Scientist: What is the target, and where does the binder sit?

Colleague: It is a rod shape-determining protein from an uncultured Dysosmobacter species, possibly just one domain. The site spans strands, loops and neighboring helices. Structures and binding changes here all come from computational modelling of interfaces, not from measurement.

Scientist: The target sequence is MREGMLSAQTLDDWCLQYKPSRLTILNLKTGQQLQEPSLVAAKYRLEERTGTNRATGETRTFSFKVLERYLAAGEEARAYENTPDVMVFSPFRDGQVAQYGGAEYLFRELIRRVSPKIRILKPVLCIKVQEHTTDVEERAIVDLGIQAGAGKVLLYQEPLSLILDHRENFREMRNAMIVDIQPQKEF

The starting minibinder, our first reference, is MSREEYERAIRRALEEDGEDGTFDEIEEAFEEALEILEENAGTAEASDKLFNVRSALDAFREMERQ

What does p.Gly21Leu + p.Ser55Asn do to this binder?

Colleague: Gly21 makes backbone hydrogen bonds with target Thr50 and Thr52, while Ser55 grazes target Leu11 and Lys65. The calculation strongly disfavors the variant, and no reliable pose emerges. Either substitution could be responsible.

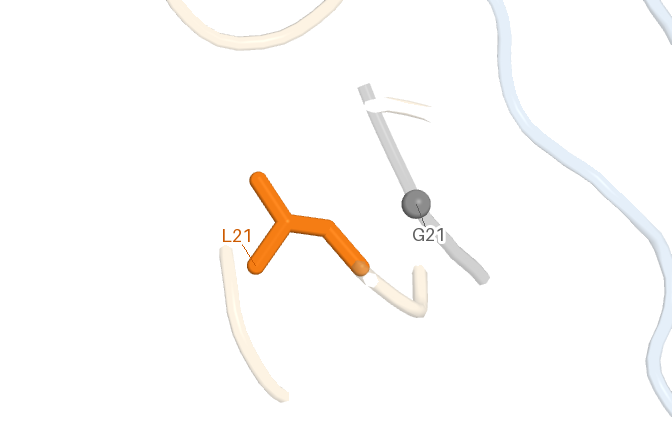
Binder p.Gly21Leu overlaid on the reference pose, with old side chains gray, new ones orange and target residues blue, though none is close enough to draw here. Each close-up shows one of several predicted models, with close polar atoms joined by dashes; the discussion ignores those that don't recur across predictions.

Scientist: And p.Asp48Asn + p.Ser55Asn?

Colleague: Asp48 hydrogen bonds to target Tyr70 and Gln99, and Ser55 again has only glancing contacts. Binding is predicted to be greatly impaired, with no dependable placement. Neutral asparagine may accept those bonds less well, but the shared p.Ser55Asn could also be the cause.

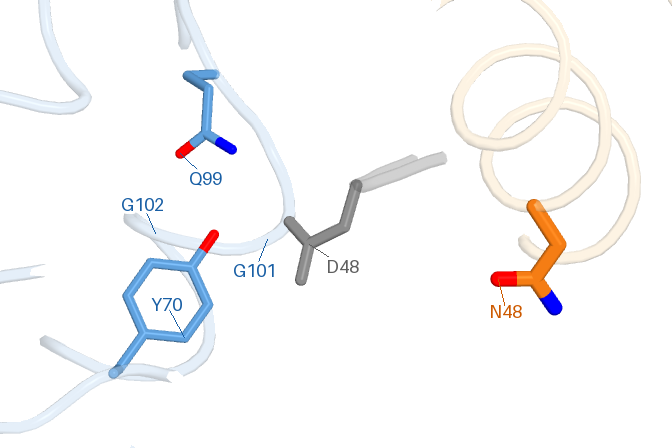
Binder p.Asp48Asn overlaid on the reference pose, near target Tyr70 and Gln99.

Scientist: What about p.Gly21Leu alone?

Colleague: That isolates the glycine pairing with the target's Thr50 to Thr52 strand. The modelled interface deteriorates sharply and the pose becomes uncertain, so this substitution suffices. The loop probably needs a backbone shape that glycine adopts easily and leucine resists.

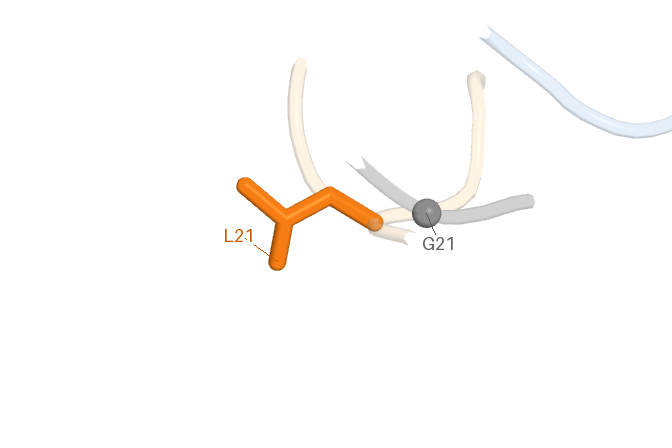
Binder p.Gly21Leu overlaid on the reference pose, with no target residue in range.

Scientist: How does p.Leu14Val fare?

Colleague: Leu14, in the first helix, hydrogen bonds through its backbone to target Arg45. Valine is heavily disfavored by the calculation and yields no trustworthy complex. It has the same backbone groups, so its shorter side chain or poorer helix preference may be the problem.

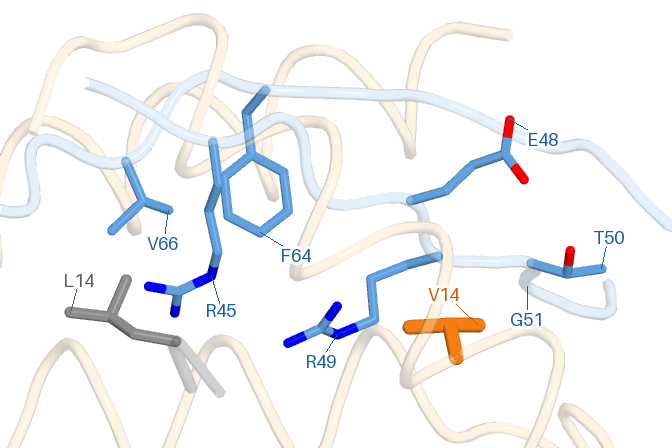
Binder p.Leu14Val overlaid on the reference pose, near target Arg45, Arg49 and Phe64.

Scientist: Take p.Leu34Glu + p.Gly42Arg.

Colleague: Neither Leu34, in the second helix, nor Gly42, in the following loop, touches the target consistently. The pair is predicted to improve binding and becomes the reference. Glu34 still makes no lasting contact, but Arg42 lies against target Arg139 and forms a salt bridge with target Asp143. Binder Ser47 and Ser55 gain hydrogen bonds to the target backbone, while binder Leu14 and Glu15 lose theirs. Arginine's reach plausibly extends the interface, though neither substitution is tested alone.

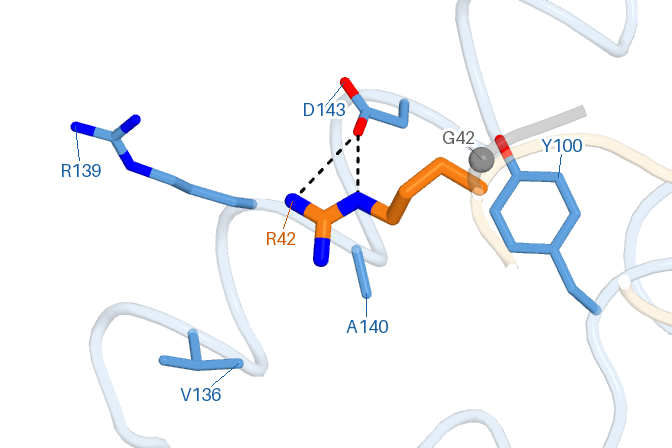
Binder p.Gly42Arg beside target Tyr100, Val136, Arg139, Ala140 and Asp143.

Scientist: From there, p.Ala56Pro + p.Phe60Ile?

Colleague: In the third helix, Ala56 rests on target Phe64 and Phe60 on target Phe62. This variant is predicted to impair binding severely, leaving no credible pose. Proline likely disrupts the helix, and isoleucine gives up an aromatic contact; their effects cannot be separated.

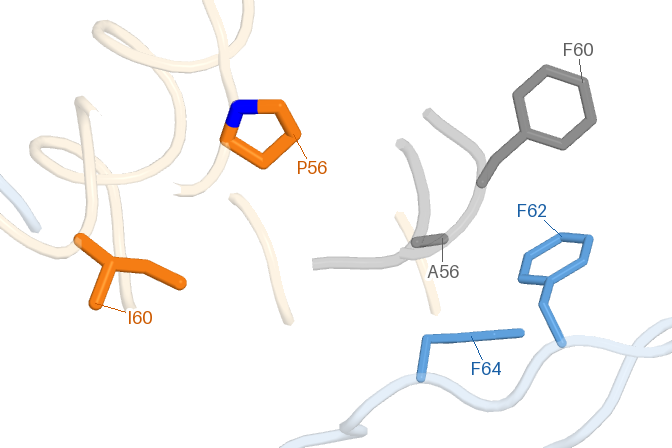
Binder p.Ala56Pro + p.Phe60Ile overlaid on the reference pose, by target Phe62 and Phe64.

Scientist: What happens with p.Leu14Ile?

Colleague: Leu14 now only brushes target Glu47 and Arg49. The modelled interface deteriorates badly, and the binder's position is unresolved. Isoleucine, like valine, branches next to the backbone, so leucine's shape may matter for supporting the helix.

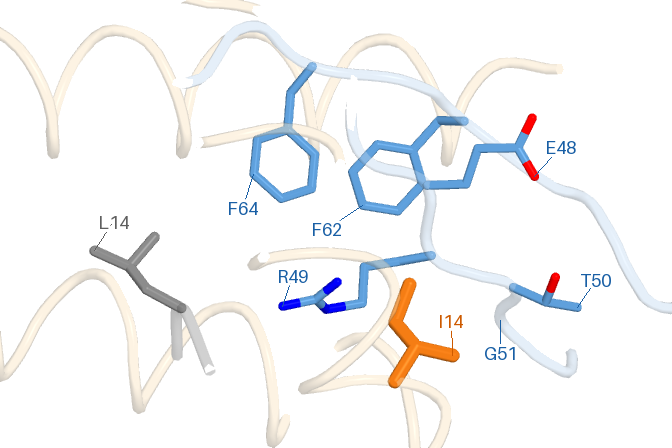
Binder p.Leu14Ile overlaid on the reference pose, near target Arg49, Phe62 and Phe64.

Scientist: And the charge reversal p.Glu19Arg?

Colleague: Glu19, in the first loop, has slight contact with target Arg49. The calculation strongly disfavors arginine and gives no convincing arrangement. Repulsion from the target's arginine is a reasonable guess.

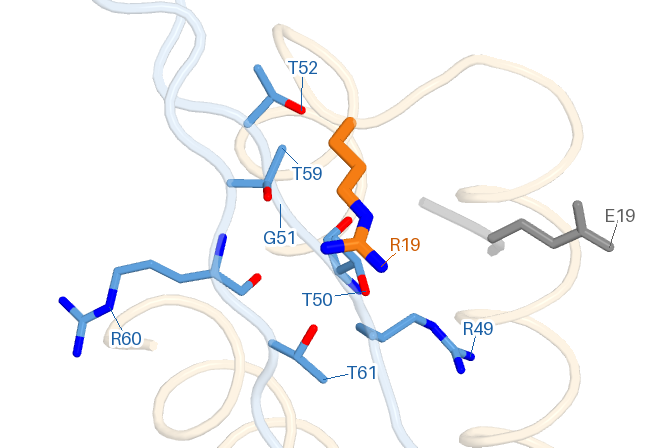
Binder p.Glu19Arg overlaid on the reference pose, near target Arg49 and Arg60.

Scientist: How about p.Leu14Lys + p.Thr22Ile?

Colleague: Leu14 skims target Glu47 and Arg49, and loop residue Thr22 skims target Thr52 and Arg54. Predicted binding is much impaired, without a settled pose. Lysine may be a poor stand-in for leucine's hydrophobic shape, or isoleucine may disturb the loop.

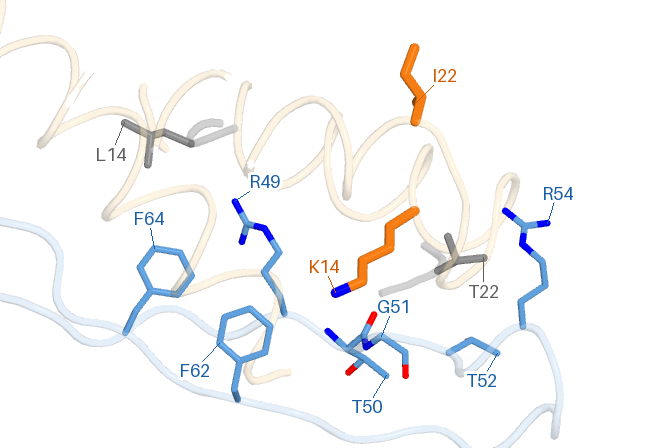
Binder p.Leu14Lys + p.Thr22Ile overlaid on the reference pose, near target Arg49, Thr52 and Arg54.

Scientist: Consider p.Asp20Gln + p.Asp48Val.

Colleague: Asp20 hydrogen bonds to the backbone of target Thr50. Asp48 lies against target Leu67 and Tyr70 and bonds to target Tyr70 and Gln99. The modelled interface deteriorates. Gln20 still touches target Thr50 and Val48 target Leu67, but both positions lose their hydrogen bonds. That probably outweighs new contacts from binder Leu14 and Phe30 to target Arg49.

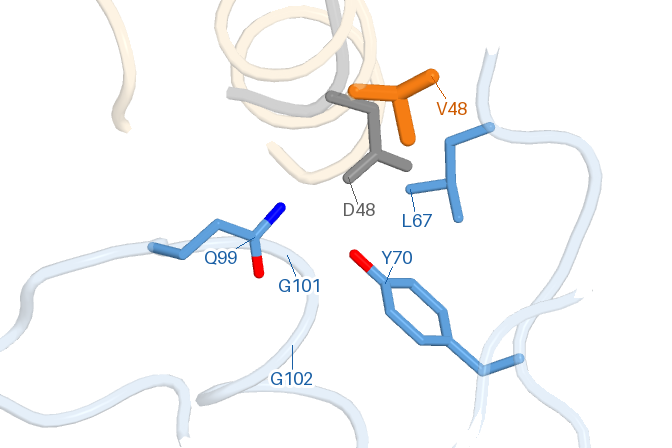
Binder p.Asp48Val among target Leu67, Tyr70 and Gln99.

Scientist: What of p.Asp20Tyr + p.Phe51Tyr?

Colleague: Asp20 has that bond to target Thr50, and Phe51 sits against target Leu67 and Met87. The pair is heavily disfavored by the calculation, with no reliable docking. A bulky ring may not suit the loop, or a hydroxyl may not suit the greasy patch.

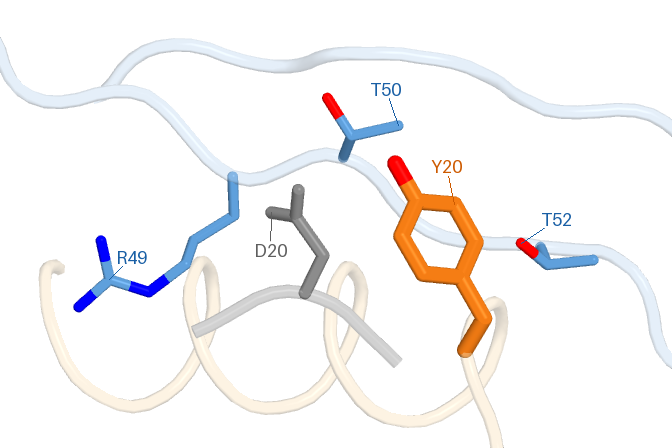
Binder p.Asp20Tyr overlaid on the reference pose, near target Arg49, Thr50 and Thr52.

Scientist: And p.Glu64Gln?

Colleague: Glu64, near the binder's end, just reaches target Arg60. Glutamine is predicted to impair binding greatly and makes no persistent target contact. Lost charge attraction may contribute, but the contacts do not explain so large an effect.

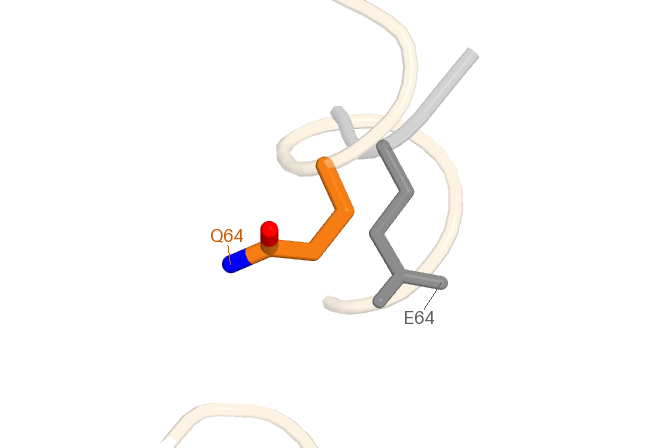
Binder p.Glu64Gln, with the reference overlaid on the new pose and no target residue in range.

Scientist: What does p.Phe60Tyr + p.Met63Phe do?

Colleague: Both original residues lean on target Phe62, and Met63 also contacts target Arg60, including through a backbone hydrogen bond. The modelled interface deteriorates drastically, and no firm pose remains. Either replacement might spoil a close fit around that target ring.

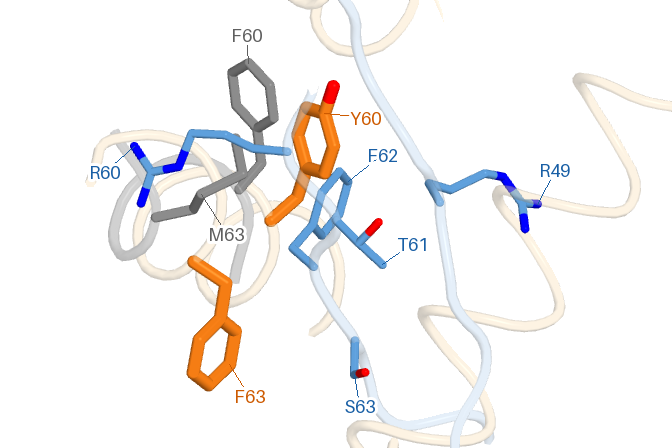
Binder p.Phe60Tyr + p.Met63Phe overlaid on the reference pose, by target Arg60 and Phe62.

Scientist: How does p.Glu16Gly + p.Phe51Met compare?

Colleague: Loop residue Glu16 has no regular partner in this reference, and Phe51 contacts target Leu67 and Met87. The calculation favors the variant, making it the reference. Gly16 grazes target Arg49, and Met51 settles against target Phe89 and Gln99. Binder Ser47 gains a backbone bond to target Gln99, while binder Asp20 loses its hydrogen bond. A more pliable loop or methionine's adaptable chain could account for the gain.

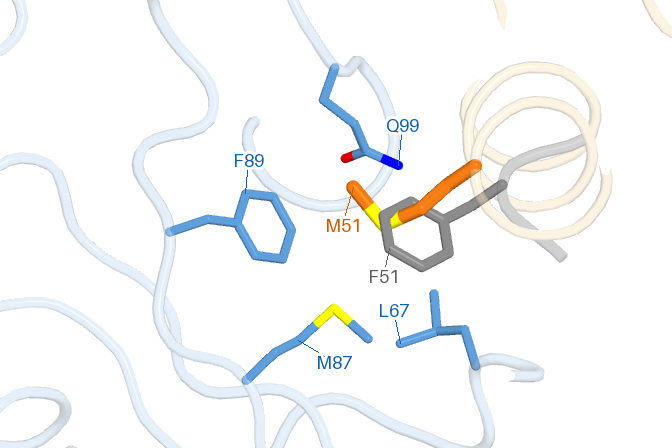
Binder p.Phe51Met among target Leu67, Met87, Phe89 and Gln99.

Scientist: And p.Ala56Gly?

Colleague: Ala56 presses its methyl group against target Phe64. Removing it is predicted to improve binding, and this becomes the reference. Gly56 only brushes target Phe62 and Phe64, but binder Leu14 now meets target Phe64, and binder Arg12 gains a backbone bond to target Arg49. Glycine usually costs helix stability, but here the extra room may let the partners settle together.

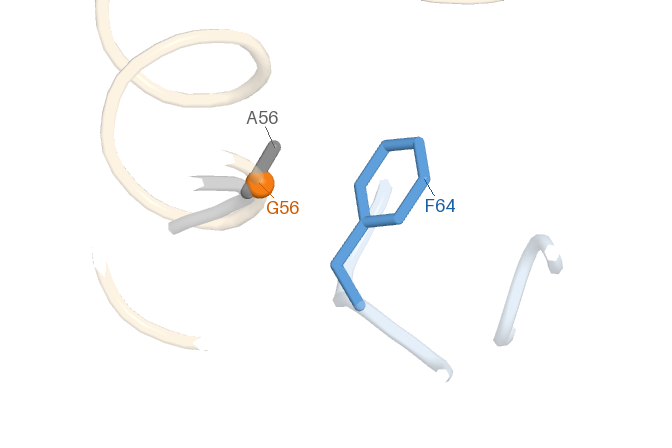
Binder p.Ala56Gly beside target Phe64.

Scientist: What about p.Ala13Leu + p.Leu14Phe?

Colleague: Ala13 bonds through its backbone to target Arg49, and Leu14 rests on target Phe64. The modelled interface deteriorates steeply. Leu13 keeps its bond, but Phe14 has no stable contact, and binder Arg12 and Ser47 lose their bonds to target Arg49 and Gln99. Position 14 again seems to need leucine's shape, though the added bulk at 13 may contribute.

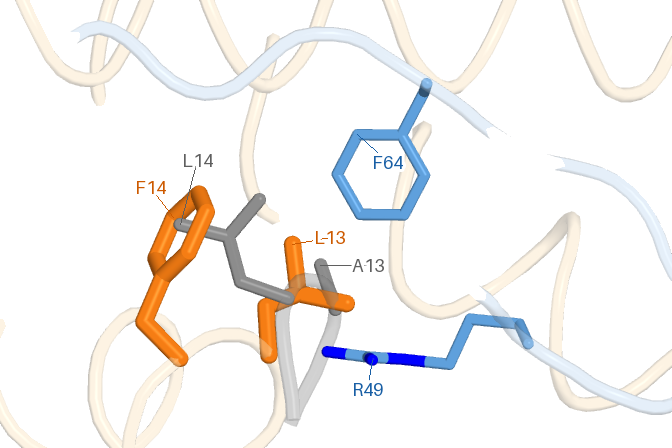
Binder p.Ala13Leu + p.Leu14Phe near target Arg49 and Phe64.

Scientist: Which design comes out best overall?

Colleague: The one carrying p.Glu16Gly + p.Leu34Glu + p.Gly42Arg + p.Phe51Met + p.Ala56Gly. The calculation favors it over the start by a wide margin, and its predicted interface is confident. Its sequence is MSREEYERAIRRALEGDGEDGTFDEIEEAFEEAEEILEENARTAEASDKLMNVRSGLDAFREMERQ

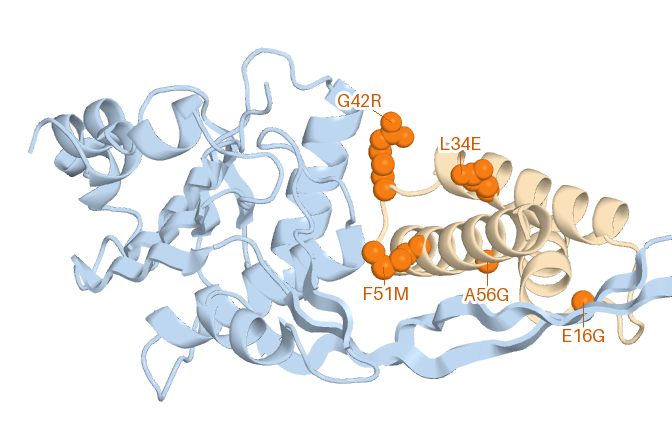
The whole final complex, with the target pale blue, the binder pale orange and side chains that differ from the start as orange spheres.

Scientist: So what does this target want from a binder?

Colleague: The predictions favor hydrophobic cover for target Phe62 and Phe64, supplied by binder Leu14, Ile26, Phe30, Ala59, Phe60 and Met63, with glycine leaving room at 56. They also favor backbone pairing with target Thr52 through binder Gly21 and Phe23.

Along the binder's third helix, Asp48 hydrogen bonds to target Tyr70 and Gln99, Met51 fits against target Phe89, and the small polar Ser47, Asn52 and Ser55 bond to the target backbone. Binder Arg42 ends up against target Tyr100, Val136 and Ala140 without its earlier salt bridge, so its length may matter as much as its charge.

The predictions argue against replacing binder Gly21 or Leu14, or removing the negative charge from binder Glu19 or Glu64 near the target's arginines. More tentatively, since the evidence comes from paired substitutions, they discourage proline in the third helix and changes to binder Asp48 or Phe60.